User: What surface does this nanobody cover on its target, a DUF1330 domain-containing protein from Actinomycetes?

Target: MHYVIFTRTDQTPDAELGHYLANVGATLDPFYGRLLTFGEPERLEGETRYTRTALLEFPTEDDARAWYRSPAYQELVHWRTQALGHSVDINLLTGAAA

Starting nanobody: EVQLQESGGGLVQAGGSLRLSCAASGRTSSIYLMGWFRQAPGKEREFVAEIDWRNGRTYYADSVKGRFTISRDNAKNTVYLQMNSLKPEDTAVYYCAALSIDPYIKQYWGQGTQVTVSS

Predicted structure:
């Protein structure tokens, strides 16, 4: 499995991001993406206080990349960028072999 | 799904107070956040306040910070907005919003309640 992790440090309220948050799910379906977790992470170690972390799961690396580049998701990225600026980090990770 | 019903709107003098309520019904166990937006005539809907259902953390728009307080009654699945020191600029339709996660995030809106602050 392949994972996309979102991390952010800004204080933007979730309700303000509601358009983005409520519409991401529909963009995942054509690529078999799934939301595994979303919330404020508990800091166990380190200096950075992340306010939100989200974890998506995809069957393949190609599915994850195609989803990220899809027009539907990219329209939400444009909207989110206007609301959040550039504080969101989005990274693709390969899962350990089963 | 989730249904939201606002109440408590009305006409109030500048400097006065008003308390809005929003009762959630339906699949309320999936709600992780509730909040309030407002929309004045000819303006875009703007964020007012939210409360995280999981950890109780609250957030406020700068324009209402110190004057408005959001709270929850867990037994009634109800969120409240206590509005103090009201100004004519606070005149708007106030909308309750909820975010749920099951398995995806969904956003729900109430029908709105009018708040009018007269000078």
């Amino acid at each position: 499995m392949h994972y996309v992790i979102f991390t952010r440090t800004d204080q933007t309220p979730d309700a303000e991001l509601g358009h983005y948050l409520a519409n991401v799910g529909a963009t995942l379906d054509p690529f078999y993406g799934r939301l595994l977790t979303f919330g404020e992470p508990e800091r166990l170690e380190g200096e950075t206080r992340y306010t939100r972390t989200a974890l998506l799961e995809f069957p393949t690396e190609d599915d994850a990349r195609a989803w990220y580049r899809s027009p539907a998701y990219q329209e939400l990225v444009h909207w989110r960028t206007q609301a959040l600026g550039h504080s969101v980090d989005i990274n693709l990770l390969t899962g350990a072999a089963a | 799904e989730v249904q939201l019903q606002e109440s408590g709107g009305g006409l109030v003098q500048a400097g006065g107070s008003l308390r809005l309520s929003c009762a959630a019904s339906g699949r309320t166990s999936s709600i992780y956040l509730m909040g309030w937006f407002r929309q004045a005539p000819g303006k875009e809907r703007e964020f007012v306040a939210e409360i995280d259902w999981r950890n109780g953390r609250t957030y406020y728009a700068d324009s209402v910070k110190g004057r408005f307080t959001i709270s929850r009654d867990n037994a009634k699945n109800t969120v409240y907005l206590q509005m103090n020191s009201l100004k004519p600029e606070d005149t708007a339709v106030y909308y309750c919003a909820a975010l749920s996660i099951d398995p995806y995030i969904k956003q729900y809106w109430g029908q709105g309640t009018q708040v009018t602050v007269s000078s």

Model: It covers a helical stretch from Asp14 to Asp29, the strand bearing Leu35 and Phe38, and the nearby Pro13 and Glu40. Numbering is sequential along each chain, with no antibody scheme. All structures and binding outcomes here are computed, not measured.

User: In the binder's CDR3, Pro103 grazes target Leu35 and Lys106 grazes target Ala22. Would P103R+K106S help or hurt the interaction?

Model: Help, by prediction, and this mutant becomes the template. Arg103 forms a salt bridge with target Asp29, while Ser106 still grazes Ala22. Binder Tyr104 trades its contacts with target Gly33 and Leu35 for a hydrogen bond to Asp29. Engaging that acid may explain the gain, though neither change is isolated.

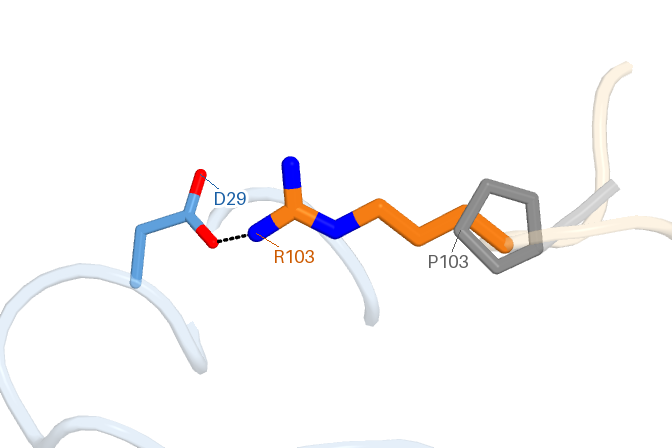
P103R beside target Asp29, with the old side chain gray, the new one orange and target residues blue. These views use one predicted model apiece and draw its polar contacts as dashes; the description keeps to bonds found in a majority of the models.

User: In CDR2, Glu50 touches target Pro13 and hydrogen-bonds to the backbone of Asp14 and Ala15. Arg57 pairs with target Glu40, and Arg103 with Asp29. Would you expect E50N+R57F+R103H to help engagement?

Model: No, it should hinder it severely, and no reliable binding mode emerges. Three polar anchors change together, so the blame cannot be divided.

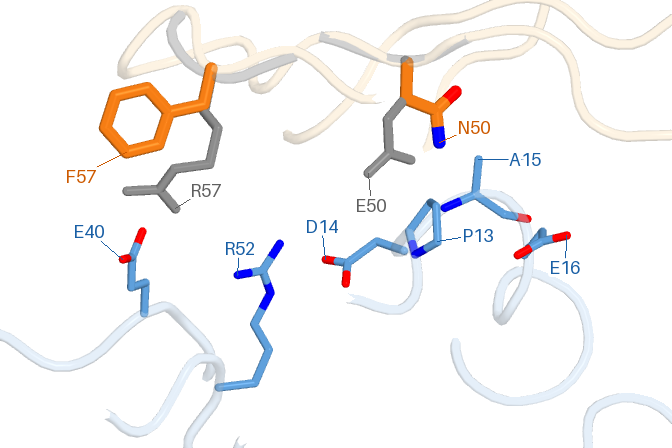
E50N and R57F laid onto the earlier pose, near target Pro13, Asp14, Ala15 and Glu40.

User: Tyr32 in CDR1 hydrogen-bonds to target Asp14 and rests against Phe38. What's the effect of Y32S?

Model: Negative, and strongly so in the prediction. Ser32 makes no lasting contact, and the Arg103 salt bridge disappears too. Serine keeps a hydroxyl but probably lacks the reach and packing surface of the ring.

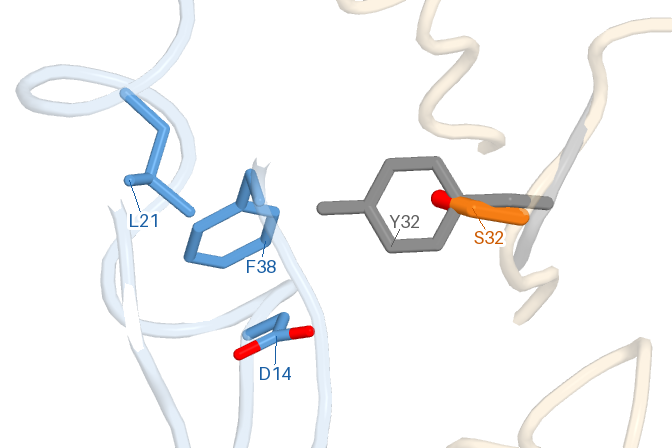
Y32S near target Asp14, Leu21 and Phe38.

User: Beside that tyrosine, binder Leu33 lies against target Asp14. Does Y32R+L33I hold onto the target as well as the template?

Model: No, it is predicted to hold less well. Ile33 still meets Asp14, but Arg32 finds no stable partner, making the missing tyrosine the likelier cause.

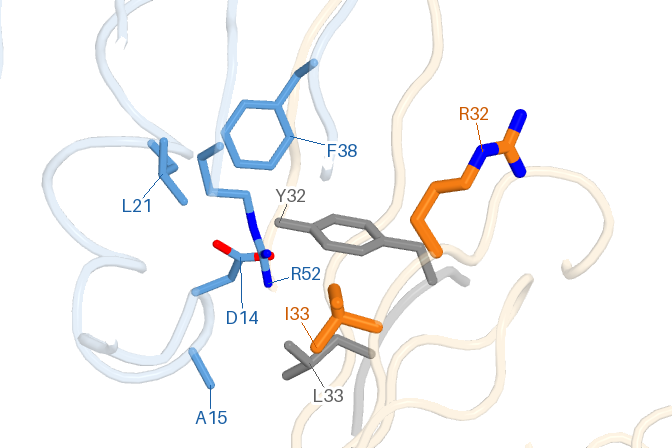
Y32R and L33I near target Asp14, Ala15 and Phe38.

User: Leu99 in CDR3 also leans on target Asp14. Can you tell me whether L99Y improves or worsens binding?

Model: It worsens predicted binding. Tyr99 touches target Ala15 instead and hydrogen-bonds to its backbone, while binder Gln107 loses target Gly18. The ring may be too bulky to sit against the helix as leucine does.

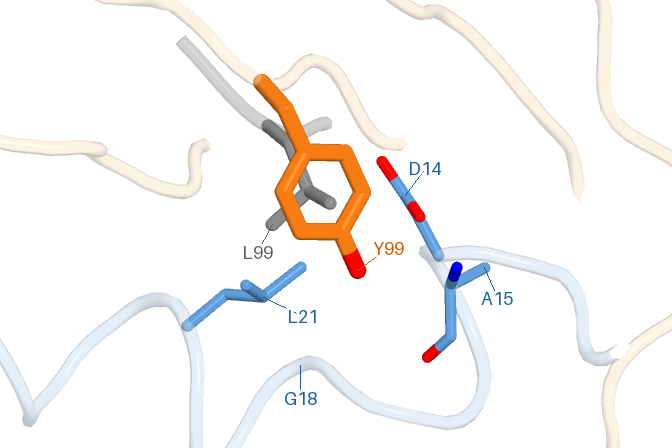
L99Y near target Asp14, Ala15 and Gly18.

User: Would Y32Q, at the tyrosine spanning target Asp14 and Phe38, help or hurt?

Model: Hurt, badly, according to the model, which cannot place the binder with confidence. Glutamine can donate hydrogen bonds, so polarity alone seems insufficient here.

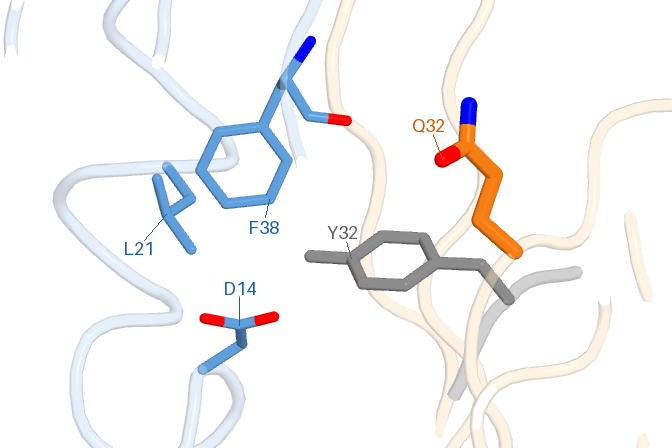
Y32Q near target Asp14, Leu21 and Phe38.

User: Arg57 makes the salt bridge to target Glu40. Would you expect R57K to help?

Model: No, predicted engagement seems unaffected, and the template keeps arginine. Lys57 makes the same bridge, suggesting that either long, positive side chain serves.

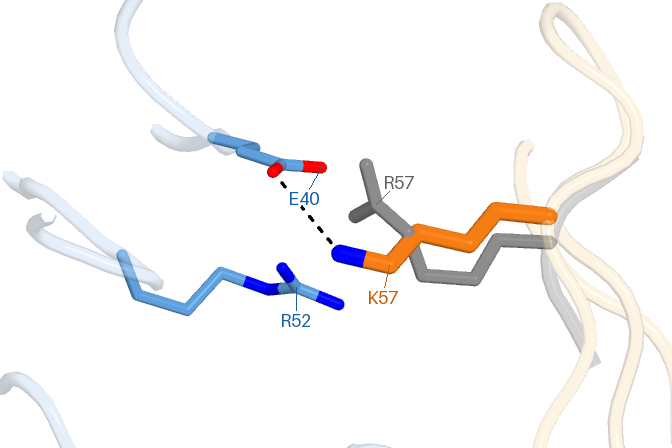
R57K near target Glu40 and Arg52.

User: Ser106 only brushes target Ala22. What's the effect of S106G?

Model: Neutral, as modelled. Gly106 brushes Ala22 too, so the serine side chain probably contributes little.

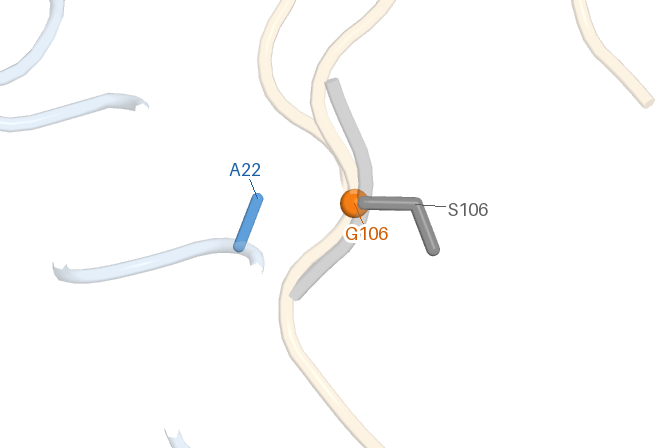
S106G beside target Ala22.

User: With L99P replacing the leucine against target Asp14, does the binder hold on as well?

Model: No, its predicted grip is far weaker, with no dependable pose. Proline restricts the backbone and removes an amide hydrogen, which could distort the base of CDR3.

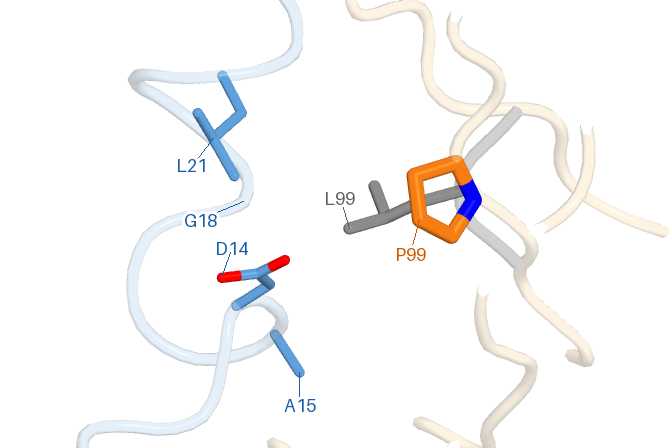
L99P near target Asp14, Ala15 and Gly18.

User: Tyr32 and Glu50 both hydrogen-bond to target Asp14, Glu50 through the target's backbone. Does Y32T+E50D improve or worsen binding?

Model: It greatly worsens the prediction, leaving the pose uncertain. Threonine lacks the ring, and aspartate may fall short of the backbone. Either could be responsible.

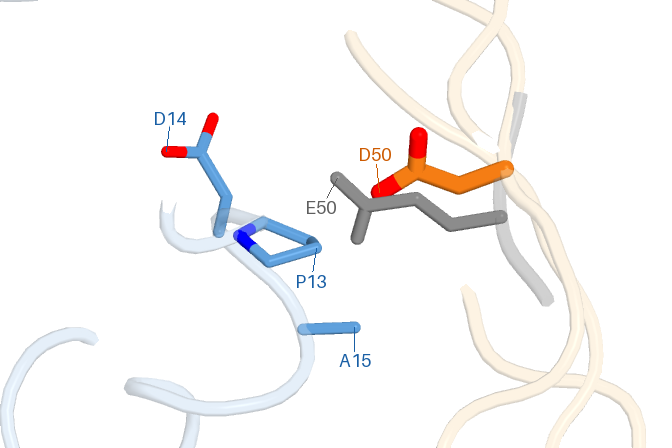
E50D near target Pro13, Asp14 and Ala15.

User: Leu99 touches target Asp14, and Arg103 pairs with Asp29. Would L99Y+R103Y help or hurt?

Model: Hurt, in the model. Tyr99 again meets target Ala15, and Tyr103 gives up the salt bridge for a glancing contact with Leu35. L99Y is unfavorable alone, so the cost of losing arginine is unclear.

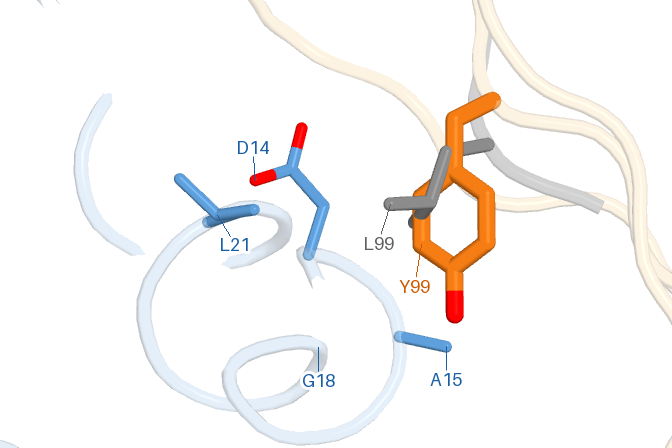
L99Y near target Asp14, Ala15 and Gly18.

User: Tyr104 lies against target Gly25, Leu28 and Asp29, hydrogen-bonding to the last. Would you expect Y104D to help?

Model: No, computed engagement is about the same. Asp104 merely skims Gly25. The contacts don't explain why this costs so little, but the ring appears dispensable.

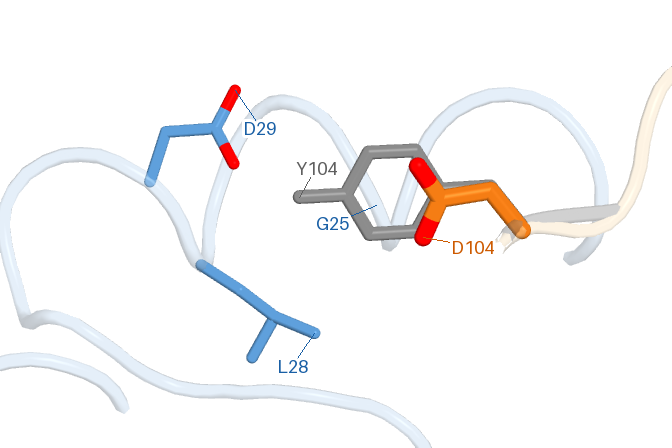
Y104D near target Gly25, Leu28 and Asp29.

User: What's the effect of L33S, at the CDR1 leucine touching target Asp14?

Model: Positive, by prediction, and it joins the template. Ser33 has no persistent contact, but binder Tyr32 gains packing with target Gly39 and a hydrogen bond to target Arg52. Binder Glu50 shifts its packing from Pro13 toward Asp14. Removing a greasy side chain beside that acid may let the neighbors settle better.

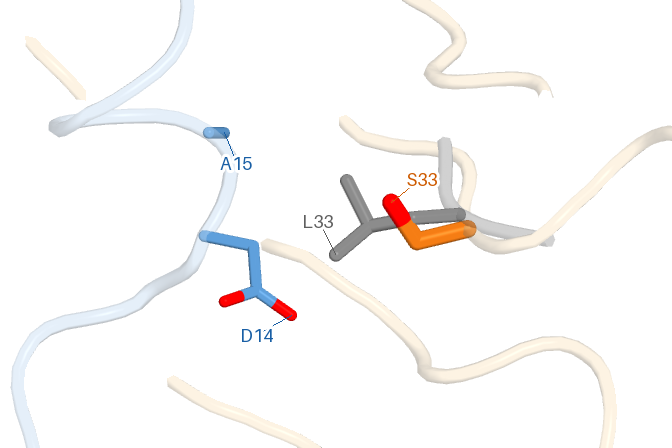
L33S near target Asp14 and Ala15.

User: Asp102 in CDR3 has no regular contact with the target. Does D102G hold on as well?

Model: Yes, just as well in the model. Gly102 makes no lasting contact either, so the position seems to lie outside the interface.

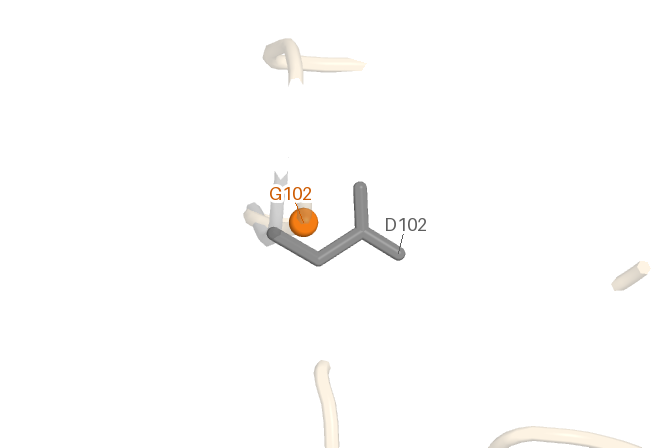
D102G, with no target residue close enough to draw.

User: Tyr59 in CDR2 rests on target Pro13. Does Y59W improve or worsen binding?

Model: It worsens predicted binding, although Trp59 still rests on Pro13. The contacts give no clear reason; perhaps the larger ring fits less neatly.

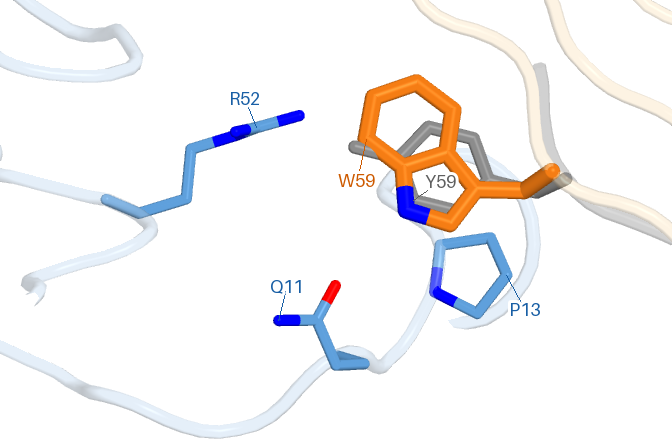
Y59W near target Gln11, Pro13 and Arg52.

User: Glu50 hydrogen-bonds to the backbone of target Asp14 and Ala15, close to Asp14's own negative charge. Would E50K help or hurt?

Model: Hurt, severely, in the prediction, and no trustworthy pose remains. Backbone amides at the start of a helix welcome a carboxylate. Lysine cannot accept their hydrogen bonds, which probably outweighs any attraction to Asp14.

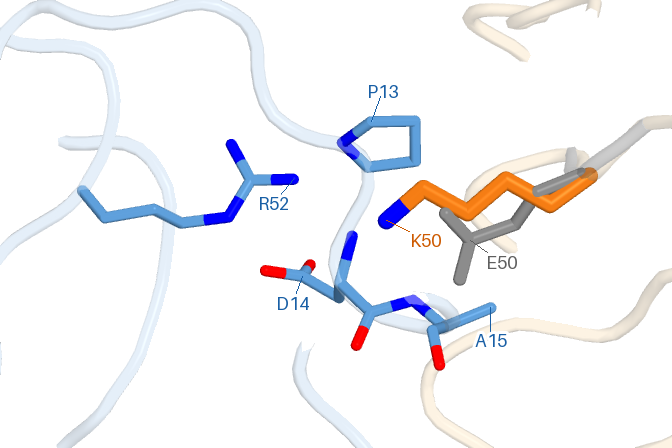
E50K laid onto the earlier pose, near target Pro13, Asp14 and Ala15.

User: Binder Met34 has no stable contact, binder Asp52 sits near the like-charged target Glu40, and Tyr104 touches target Gly25 and hydrogen-bonds to Asp29. Would you expect M34V+D52K+Y104R to help?

Model: Yes, it should help, and all three enter the template. Lys52 forms a salt bridge with target Asp14, though it lies near target Arg52. Arg104 bridges to Asp29 and keeps Gly25, while Val34 stays off the interface. Better charge matching is a plausible reason, but no single change can take the credit.

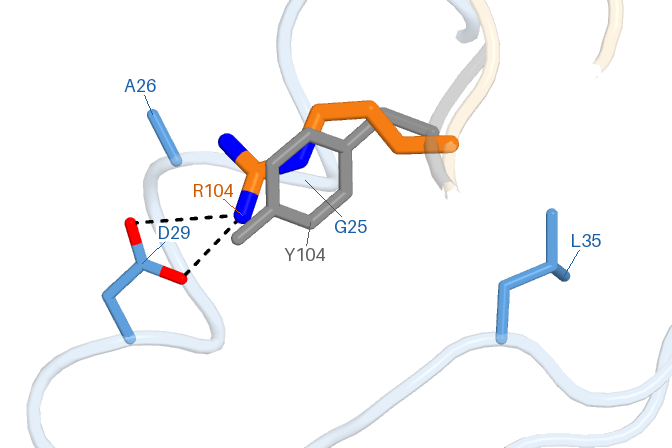
Y104R near target Gly25, Ala26, Asp29 and Leu35.

User: In this template, Tyr32 still hydrogen-bonds to target Asp14 and touches Phe38. What's the effect of Y32R alone?

Model: Negative, as computed. Arg32 hydrogen-bonds to the backbone of Phe38 but leaves Asp14, and binder Lys52 loses its packing there. A flexible cation apparently cannot replace the ring, even beside an acid.

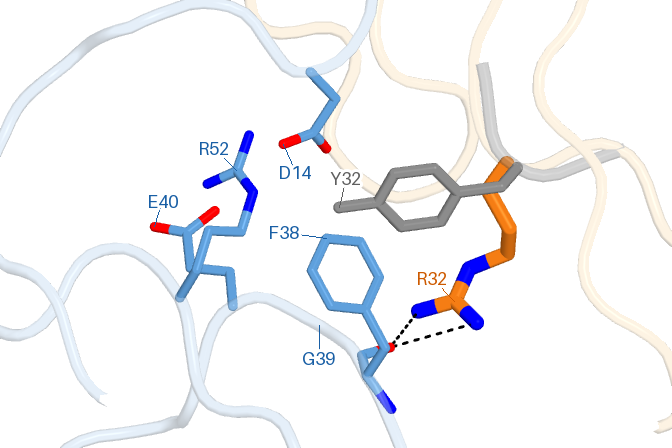
Y32R near target Asp14, Phe38 and Gly39.

User: Tyr59 touches target Pro13 and now hydrogen-bonds to target Arg52, Ile101 meets Phe38, and Ser106 grazes Ala22. Does Y59L+I101W+S106V hold on as well?

Model: No, it is predicted to hold less well. Leu59 keeps Pro13 without the hydrogen bond, Trp101 spreads over target Leu35, Thr37 and Phe38, and Val106 still grazes Ala22. The lost bond or tryptophan's bulk could be responsible.

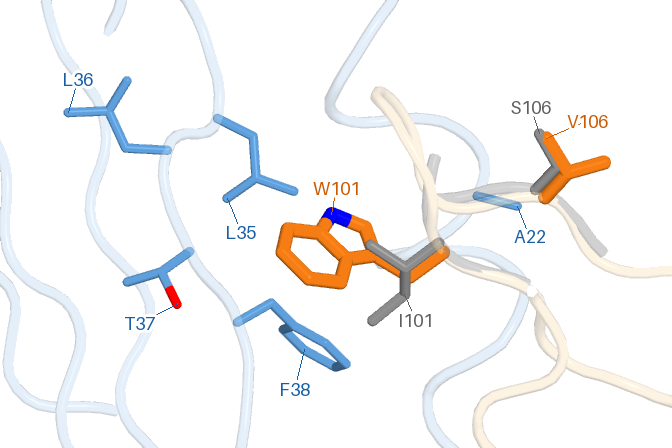
I101W and S106V near target Ala22, Leu35, Thr37 and Phe38.

User: Which design comes out best, and what does this target want?

Model: The best carries L33S+M34V+D52K+P103R+Y104R+K106S. It is predicted to bind far better than the start, with a confidently modelled interface.

Final nanobody: EVQLQESGGGLVQAGGSLRLSCAASGRTSSIYSVGWFRQAPGKEREFVAEIKWRNGRTYYADSVKGRFTISRDNAKNTVYLQMNSLKPEDTAVYYCAALSIDRRISQYWGQGTQVTVSS

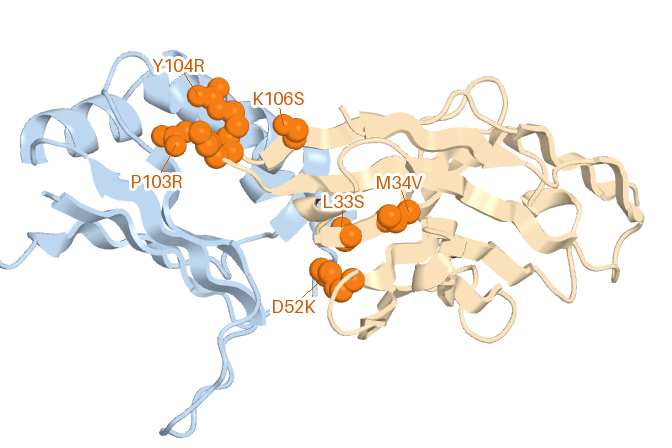
The final complex, with the target pale blue, the binder pale orange and side chains that differ from the start as orange spheres.

The predictions favor a close fit around target Asp14 and Ala15. That means binder Tyr32 spanning Asp14 and Phe38, Glu50 accepting backbone hydrogen bonds, Leu99 alongside, and a small serine at 33. Tyr59 suits target Pro13. Binder Phe37, Phe47 and Ile105 are never varied, but they supply hydrophobic packing, as does Ile101.

The predictions also favor positive side chains facing the target's acids: arginine or lysine at 57 for Glu40 and, judging from combined changes, Lys52 for Asp14 and arginine at 103 or 104 for Asp29. In the final model, Arg104 holds that last bridge. Positions 102 and 106 tolerate glycine. The changes to avoid are replacing Tyr32, reversing the charge at 50, putting proline or tyrosine at 99, and enlarging Tyr59 to tryptophan.